The target is an RCK N-terminal domain-containing protein from Chloroflexota, possibly a single domain of it.

Target sequence: MRVWVIGADQRGSEVLRQLKKNENIDVFVTDSKERPRAVSDGVINKVDQVEVVTPVNVNTLARRIRPDLIIIDPAADQRNLGRVTGGPTFAASLTTEIANASEYPCVVL

Starting nanobody, numbered sequentially along the chain: QVQLVESGGGLVQAGGSLRLSCAASGFTEDILFMAWYRQAPGKEREWVAAITLQLENIKYADSVKGRFTISRDNAKNTVYLQMNSLKPEDTAVYYCYVFAFEFYWGQGTQVTVSA

Co-folded model of the target and the binder:
Amino acid sequence: MRVWVIGADQRGSEVLRQLKKNENIDVFVTDSKERPRAVSDGVINKVDQVEVVTPVNVNTLARRIRPDLIIIDPAADQRNLGRVTGGPTFAASLTTEIANASEYPCVVL
Amino acid sequence: QVQLVESGGGLVQAGGSLRLSCAASGFTEDILFMAWYRQAPGKEREWVAAITLQLENIKYADSVKGRFTISRDNAKNTVYLQMNSLKPEDTAVYYCYVFAFEFYWGQGTQVTVSA
């Protein structure tokens, strides 16, 4: 089973700790930063790709990654979407837009 | 204790229908995702249909679109897979997967579609 984790901040790091316990789960991690919290906390050594994921590129990336499930950390997306950080409802809607645009199953943490 | 119980598998002729169910119990975390995966003999396990509970978002693999329908009842911890227009290629063990910050799956239910 292949899982794509978008964003490796607080919630993403918690999920990554659980996923790495299961050898049957192959994890692909993207974050807009090289050293998100999961890397700085030692949960993973590095992200698989430094990438800003958006509703426009999510499917192109997913076709290459071939995930069975996409897991989105909303905190990482909010900092890196570049539009609004003062409107948390609007920022949460942007991660929802990624999930809605995806051809693959998505969970927002 | 977490339990996933799949049922509804069986033997059916091509063109027939089956309804699978997956009852989930014992979860202390919120269930975020429920899905059906299948594994045919000598093949890798493949994704079939999924529902994400936050958005009520439903997705299907291309091979089953228009033939299979995933749904959830009002108890919200039971998911169904209605399989119509079954083909011999649908022959597999069908597994229910649940994500609640960890992955859980059941023992599977056998579906056999004869010509």

All structures and binding outcomes here are predictions, with no affinity measurements behind them.

Round 1 makes the replacements T52S/E102Q, and the modelled interaction gets stronger. In the binder's CDR2, Thr52 packs against target Cys106, whereas Ser52 only grazes Cys106 and Val107. In CDR3, Gln102 rests on target Gln18 just as glutamate does. Binder Leu55 gains contact with target Val108, and binder Lys59 a hydrogen bond to the Ala99 backbone. The smaller serine may let CDR2 settle closer, though removing the charge at 102 could also matter. Both replacements are kept.

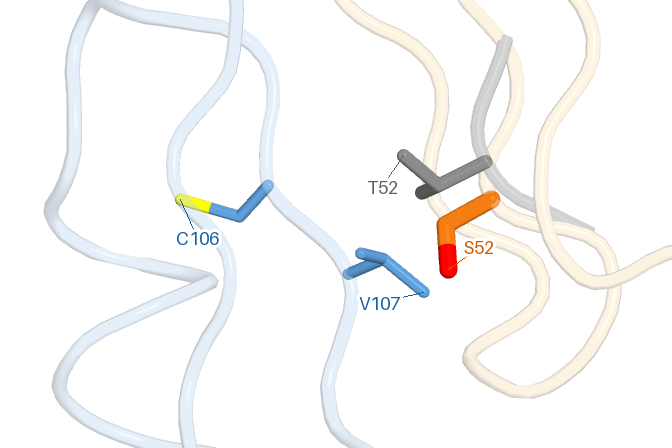
T52S beside target Cys106 and Val107, with the old side chain gray, the new one orange and target residues blue. Here and below, any dashes link polar atoms that lie close in one sampled model; a bond that most other predictions lack is treated as absent in the text.

In round 2, L32I/A50W is predicted to weaken binding sharply. Beforehand, Leu32 in CDR1 touches target Val107 and Ala50 in CDR2 lies against target Pro105. Afterwards, the nanobody cannot be placed with confidence. Tryptophan may be too large for the space at Pro105, but its effect cannot be separated from that of Ile32. The pair is dropped.

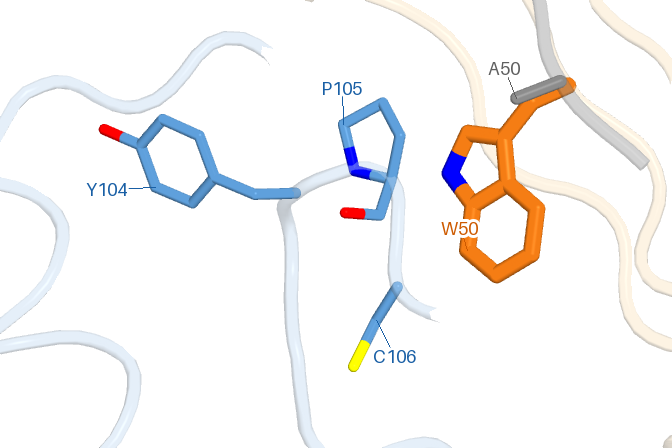
A50W with target Tyr104, Pro105 and Cys106.

Round 3, F33M/L55M, leaves predicted binding about level with the best design so far. In CDR1, Met33 keeps the phenylalanine's contacts with target Leu69 and Val107 but misses Pro105. Met55 touches target Ala99 instead of Val108. Flexible hydrophobic side chains seem to be adequate substitutes here, but neither is adopted.

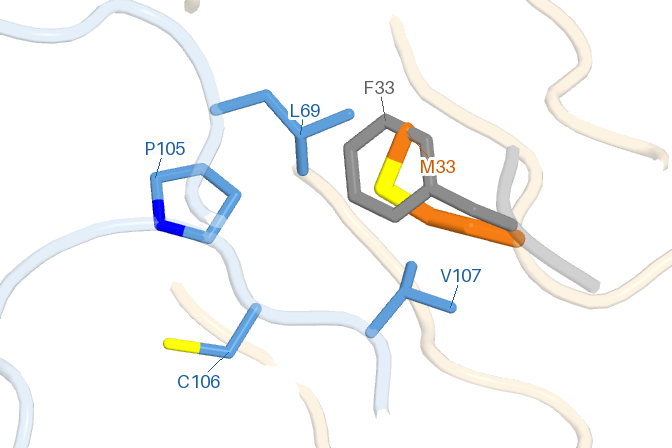
F33M with target Leu69, Pro105, Cys106 and Val107.

With F33W/F99S, round 4 gives a much poorer predicted binder. Phe99 in CDR3 covers a hydrophobic patch formed by target Val15, Ile71, Val107 and Leu109, and binder Phe33 also meets Val107. The variant has no reliable modelled placement. Serine probably leaves the patch uncovered, while tryptophan may crowd its surroundings. Both phenylalanines stay.

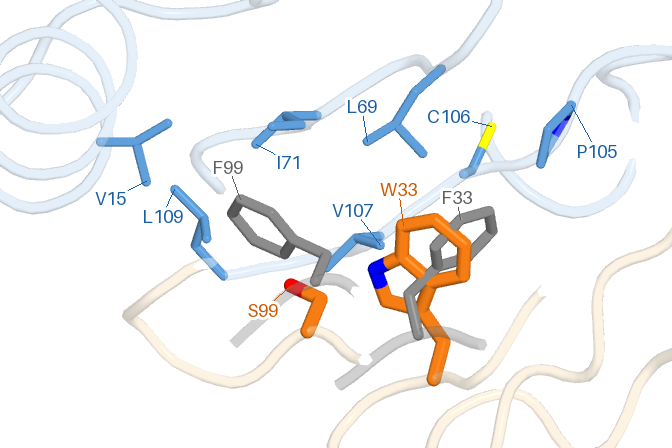
F33W/F99S with target Val15, Leu69, Ile71, Pro105, Val107 and Leu109.

Round 5 tries F101G/F103L in CDR3, which is expected to help. Gly101 gives up the ring's contact with target Leu109. Leu103 retains target Met1 and Ile25 but no longer reaches Val3, Leu19, Leu69 or Ile71. Meanwhile, the nanobody's framework forms salt bridges, from Glu44 to target Arg66 and from Arg45 to target Asp68, and its Tyr37 lets go of Asp68. Trimming the loop may allow the whole nanobody to sit differently, outweighing the lost packing. This becomes the best design so far.

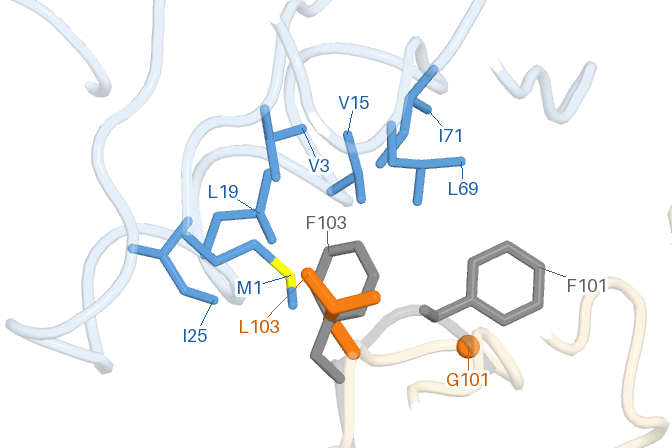
F101G/F103L with target Met1, Val3, Leu19, Ile25, Leu69 and Ile71.

L55I/Y97I, in round 6, makes little difference to the modelled interaction. Binder residue 55 moves from target Cys106 to Thr96 and Val108. In CDR3, Ile97 keeps target Met1 but lacks the tyrosine's hydrogen bond to the Asp68 backbone. Both framework salt bridges disappear as binder Tyr37 returns to Asp68, suggesting that these arrangements can substitute for each other. Neither replacement is carried forward.

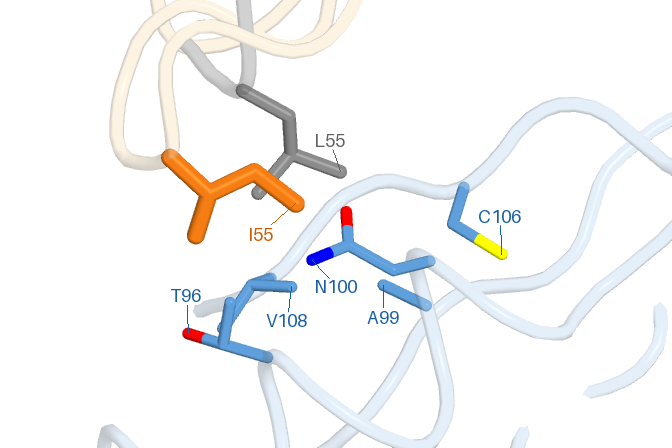
L55I with target Thr96, Ala99, Asn100, Cys106 and Val108.

In round 7, F99Y/L103P makes the modelled interaction far weaker. Where binder Phe99 reaches target Val15, Leu69, Ile71, Val107 and Leu109, tyrosine holds only Val107. Pro103 loses the leucine's contacts with target Met1 and Ile25. A hydroxyl is costly to bury among hydrocarbon side chains, and proline may distort CDR3, so either could be responsible. The variant is set aside.

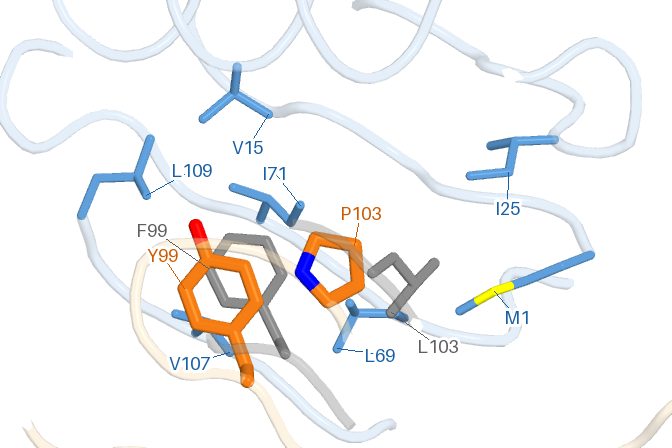
F99Y/L103P with target Met1, Val15, Ile25, Leu69, Ile71, Val107 and Leu109.

Round 8 brings S52V/L55W, which is expected to hurt. Val52 packs against target Cys106 more fully than serine does, and Trp55 shifts from Cys106 to Ala99 and Val108. The framework salt bridges are lost. Valine restores a branched shape like the starting threonine, and the added bulk at either position may push CDR2 out of place. Ser52 and Leu55 remain.

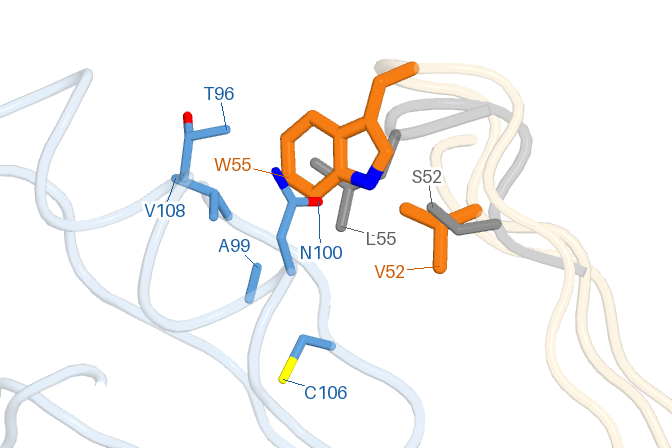
S52V/L55W with target Thr96, Ala99, Asn100, Cys106 and Val108.

Predicted binding is essentially unchanged by S52N/Q54E in round 9. Asn52 gains a hydrogen bond to the backbone of target Cys106. Nearby in CDR2, Glu54 loses the glutamine's packing and backbone hydrogen bond at target Val108. The gain and loss along this strand may cancel, and the best design so far stands.

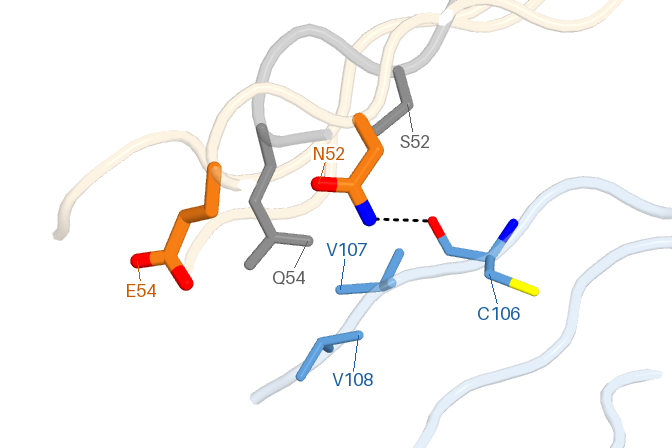
S52N/Q54E with target Cys106, Val107 and Val108.

Round 10, Q54E/L103S, is a far poorer predicted binder. Glu54 again lacks the bond to target Val108. Ser103 only brushes target Leu19 and Ile25, where leucine packs on Met1 and Ile25, and the framework salt bridges go. Since Glu54 is tolerated in round 9, the small polar residue at 103 is the likelier cause, although Asn52 may have compensated there. Neither replacement is kept.

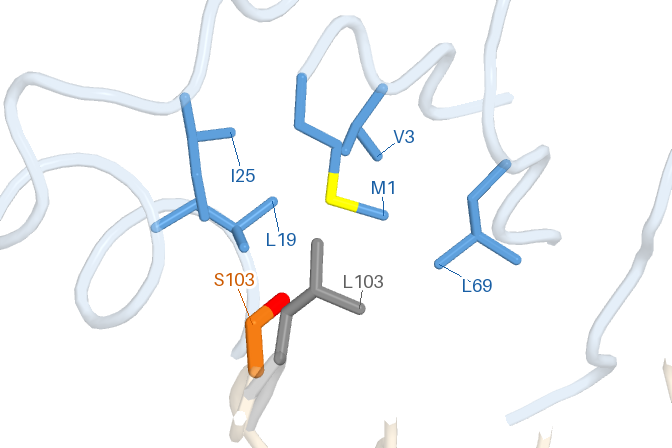
L103S with target Met1, Val3, Leu19, Ile25 and Leu69.

The replacements in round 11, L32F/Y97W, are predicted to weaken binding. Like the leucine before it, Phe32 only skims target Val107, and now Val108 too. Trp97 keeps target Met1 but loses the packing and hydrogen bond at Asp68, and the framework salt bridges break. Round 6 tolerates similar losses, so the contacts do not fully explain this result. The pair is discarded.

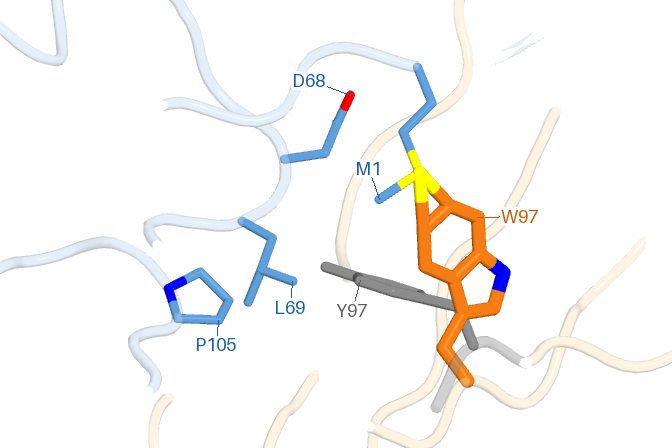
Y97W with target Met1, Asp68, Leu69 and Pro105.

For round 12, Y97F/F99G is expected to hurt badly. Phe97 touches target Leu69 in place of Met1 and Asp68, and Gly99 makes no lasting contact with the hydrophobic patch. Binder Ala50 also comes away from target Pro105. As the hydroxyl at 97 is dispensable in round 6, losing the ring at 99 probably matters more. Tyr97 and Phe99 are retained.

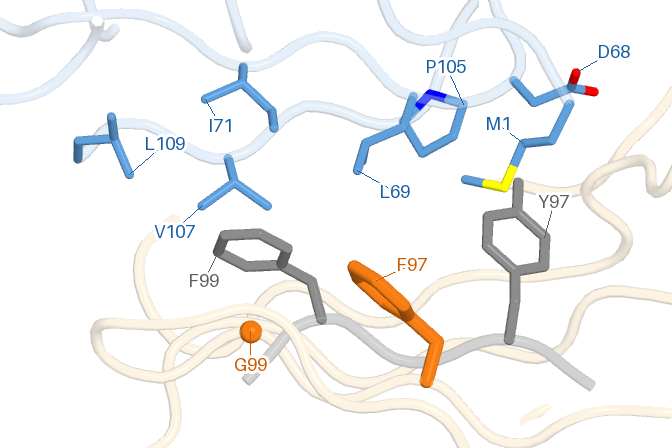
Y97F/F99G with target Met1, Asp68, Leu69, Ile71, Pro105, Val107 and Leu109.

Round 13 tests F33Y/F99V, and the modelled interaction gets much weaker. The original rings both press on target Leu69 and Val107, but the variant yields no trustworthy complex. Valine is probably too short to span the patch, and Tyr33 brings a hydroxyl to a nonpolar surface. This variant is not taken further.

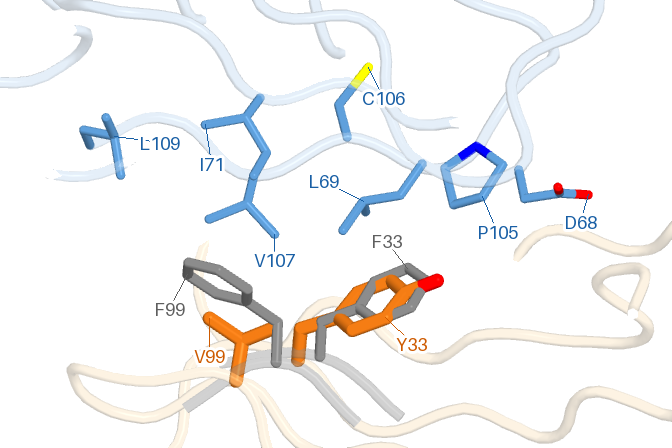
F33Y/F99V with target Leu69, Ile71, Pro105, Val107 and Leu109.

In round 14, Q54S/Q102N is predicted to strengthen binding. Ser54 sheds the glutamine's packing on target Val108 but preserves the backbone hydrogen bond. Asn102 turns a glancing contact with target Gln18 into packing and a bond to its backbone. Binder Ser52 now also bonds to the Cys106 backbone. Shorter polar side chains may meet the target's main chain with less loss of flexibility. Both join the best design so far.

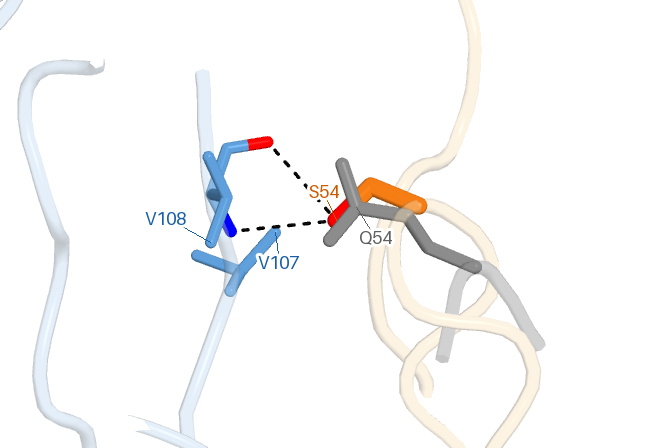
Q54S with target Val107 and Val108.

S52A/F99I, in round 15, is predicted to weaken binding greatly. Without a hydroxyl, Ala52 loses the bond to target Cys106. Ile99 keeps target Ile71 and Val107 but misses Val15, Leu69 and Leu109. Both losses may count, and the second suggests that hydrophobicity cannot make up for the breadth of a ring. Ser52 and Phe99 stay.

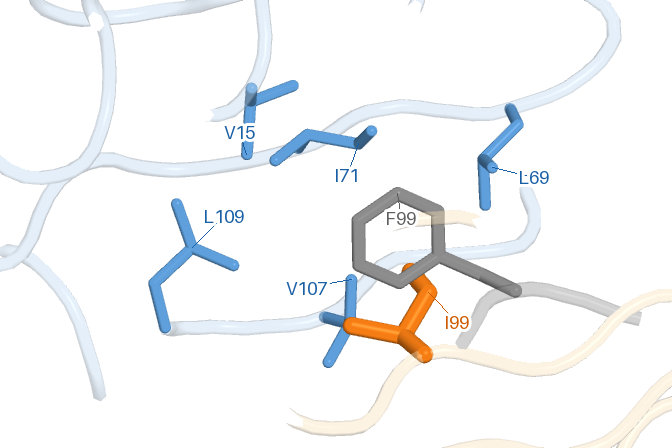
F99I with target Val15, Leu69, Ile71, Val107 and Leu109.

Round 16, S54K/L55Y, neither strengthens nor weakens predicted binding appreciably. Lys54 bonds to the backbone of target Leu109 instead of Val108. Tyr55 retains target Val108 but loses Ala99 and Cys106, and binder Asn102 loses its bond to Gln18. This part of CDR2 seems accommodating, but the replacements are not adopted.

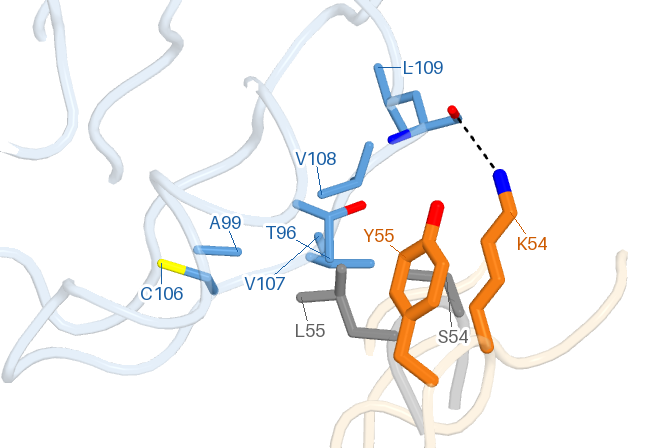
S54K/L55Y with target Thr96, Ala99, Cys106, Val107, Val108 and Leu109.

The best design overall comes from round 14 and carries T52S/Q54S/F101G/E102N/F103L. It is a much better predicted binder than the starting nanobody, with a confidently modelled interface.

Final sequence: QVQLVESGGGLVQAGGSLRLSCAASGFTEDILFMAWYRQAPGKEREWVAAISLSLENIKYADSVKGRFTISRDNAKNTVYLQMNSLKPEDTAVYYCYVFAGNLYWGQGTQVTVSA

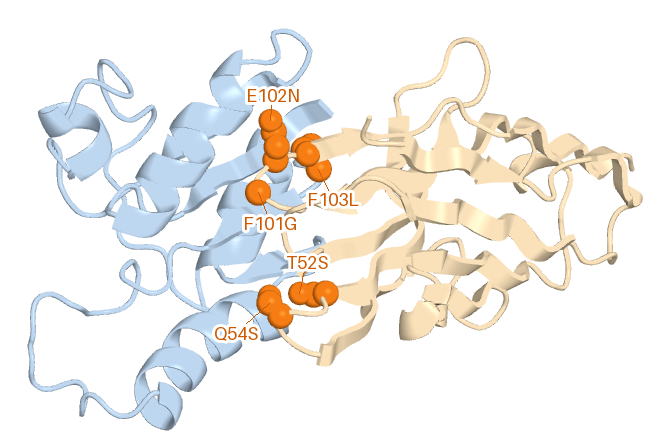
The whole final complex, with the target pale blue, the binder pale orange and side chains that differ from the start as orange spheres.

The predictions favor a binder that covers the target's hydrophobic surface closely and hydrogen-bonds to its backbone. Binder Phe99, over target Val15, Leu69, Ile71, Val107 and Leu109, appears central: every variant that replaces it fares far worse, though always alongside another replacement. Binder position 33 suits phenylalanine or methionine against target Leu69 and Val107, and position 103 suits leucine against Met1 and Ile25, with glycine nearby at 101. Short polar side chains are favored at 52, 54 and 102, facing the backbone of target Cys106, Val108 and Gln18. Position 55 accepts several hydrophobic residues, and the contacts of Tyr97 and the framework around target Asp68 and Arg66 seem exchangeable.

Within the limits of paired replacements, the predictions argue against smaller or more polar residues at binder position 99, serine or proline at 103, and larger rings at 33. They also discourage valine or alanine at 52, and tryptophan at 50, 55 or 97.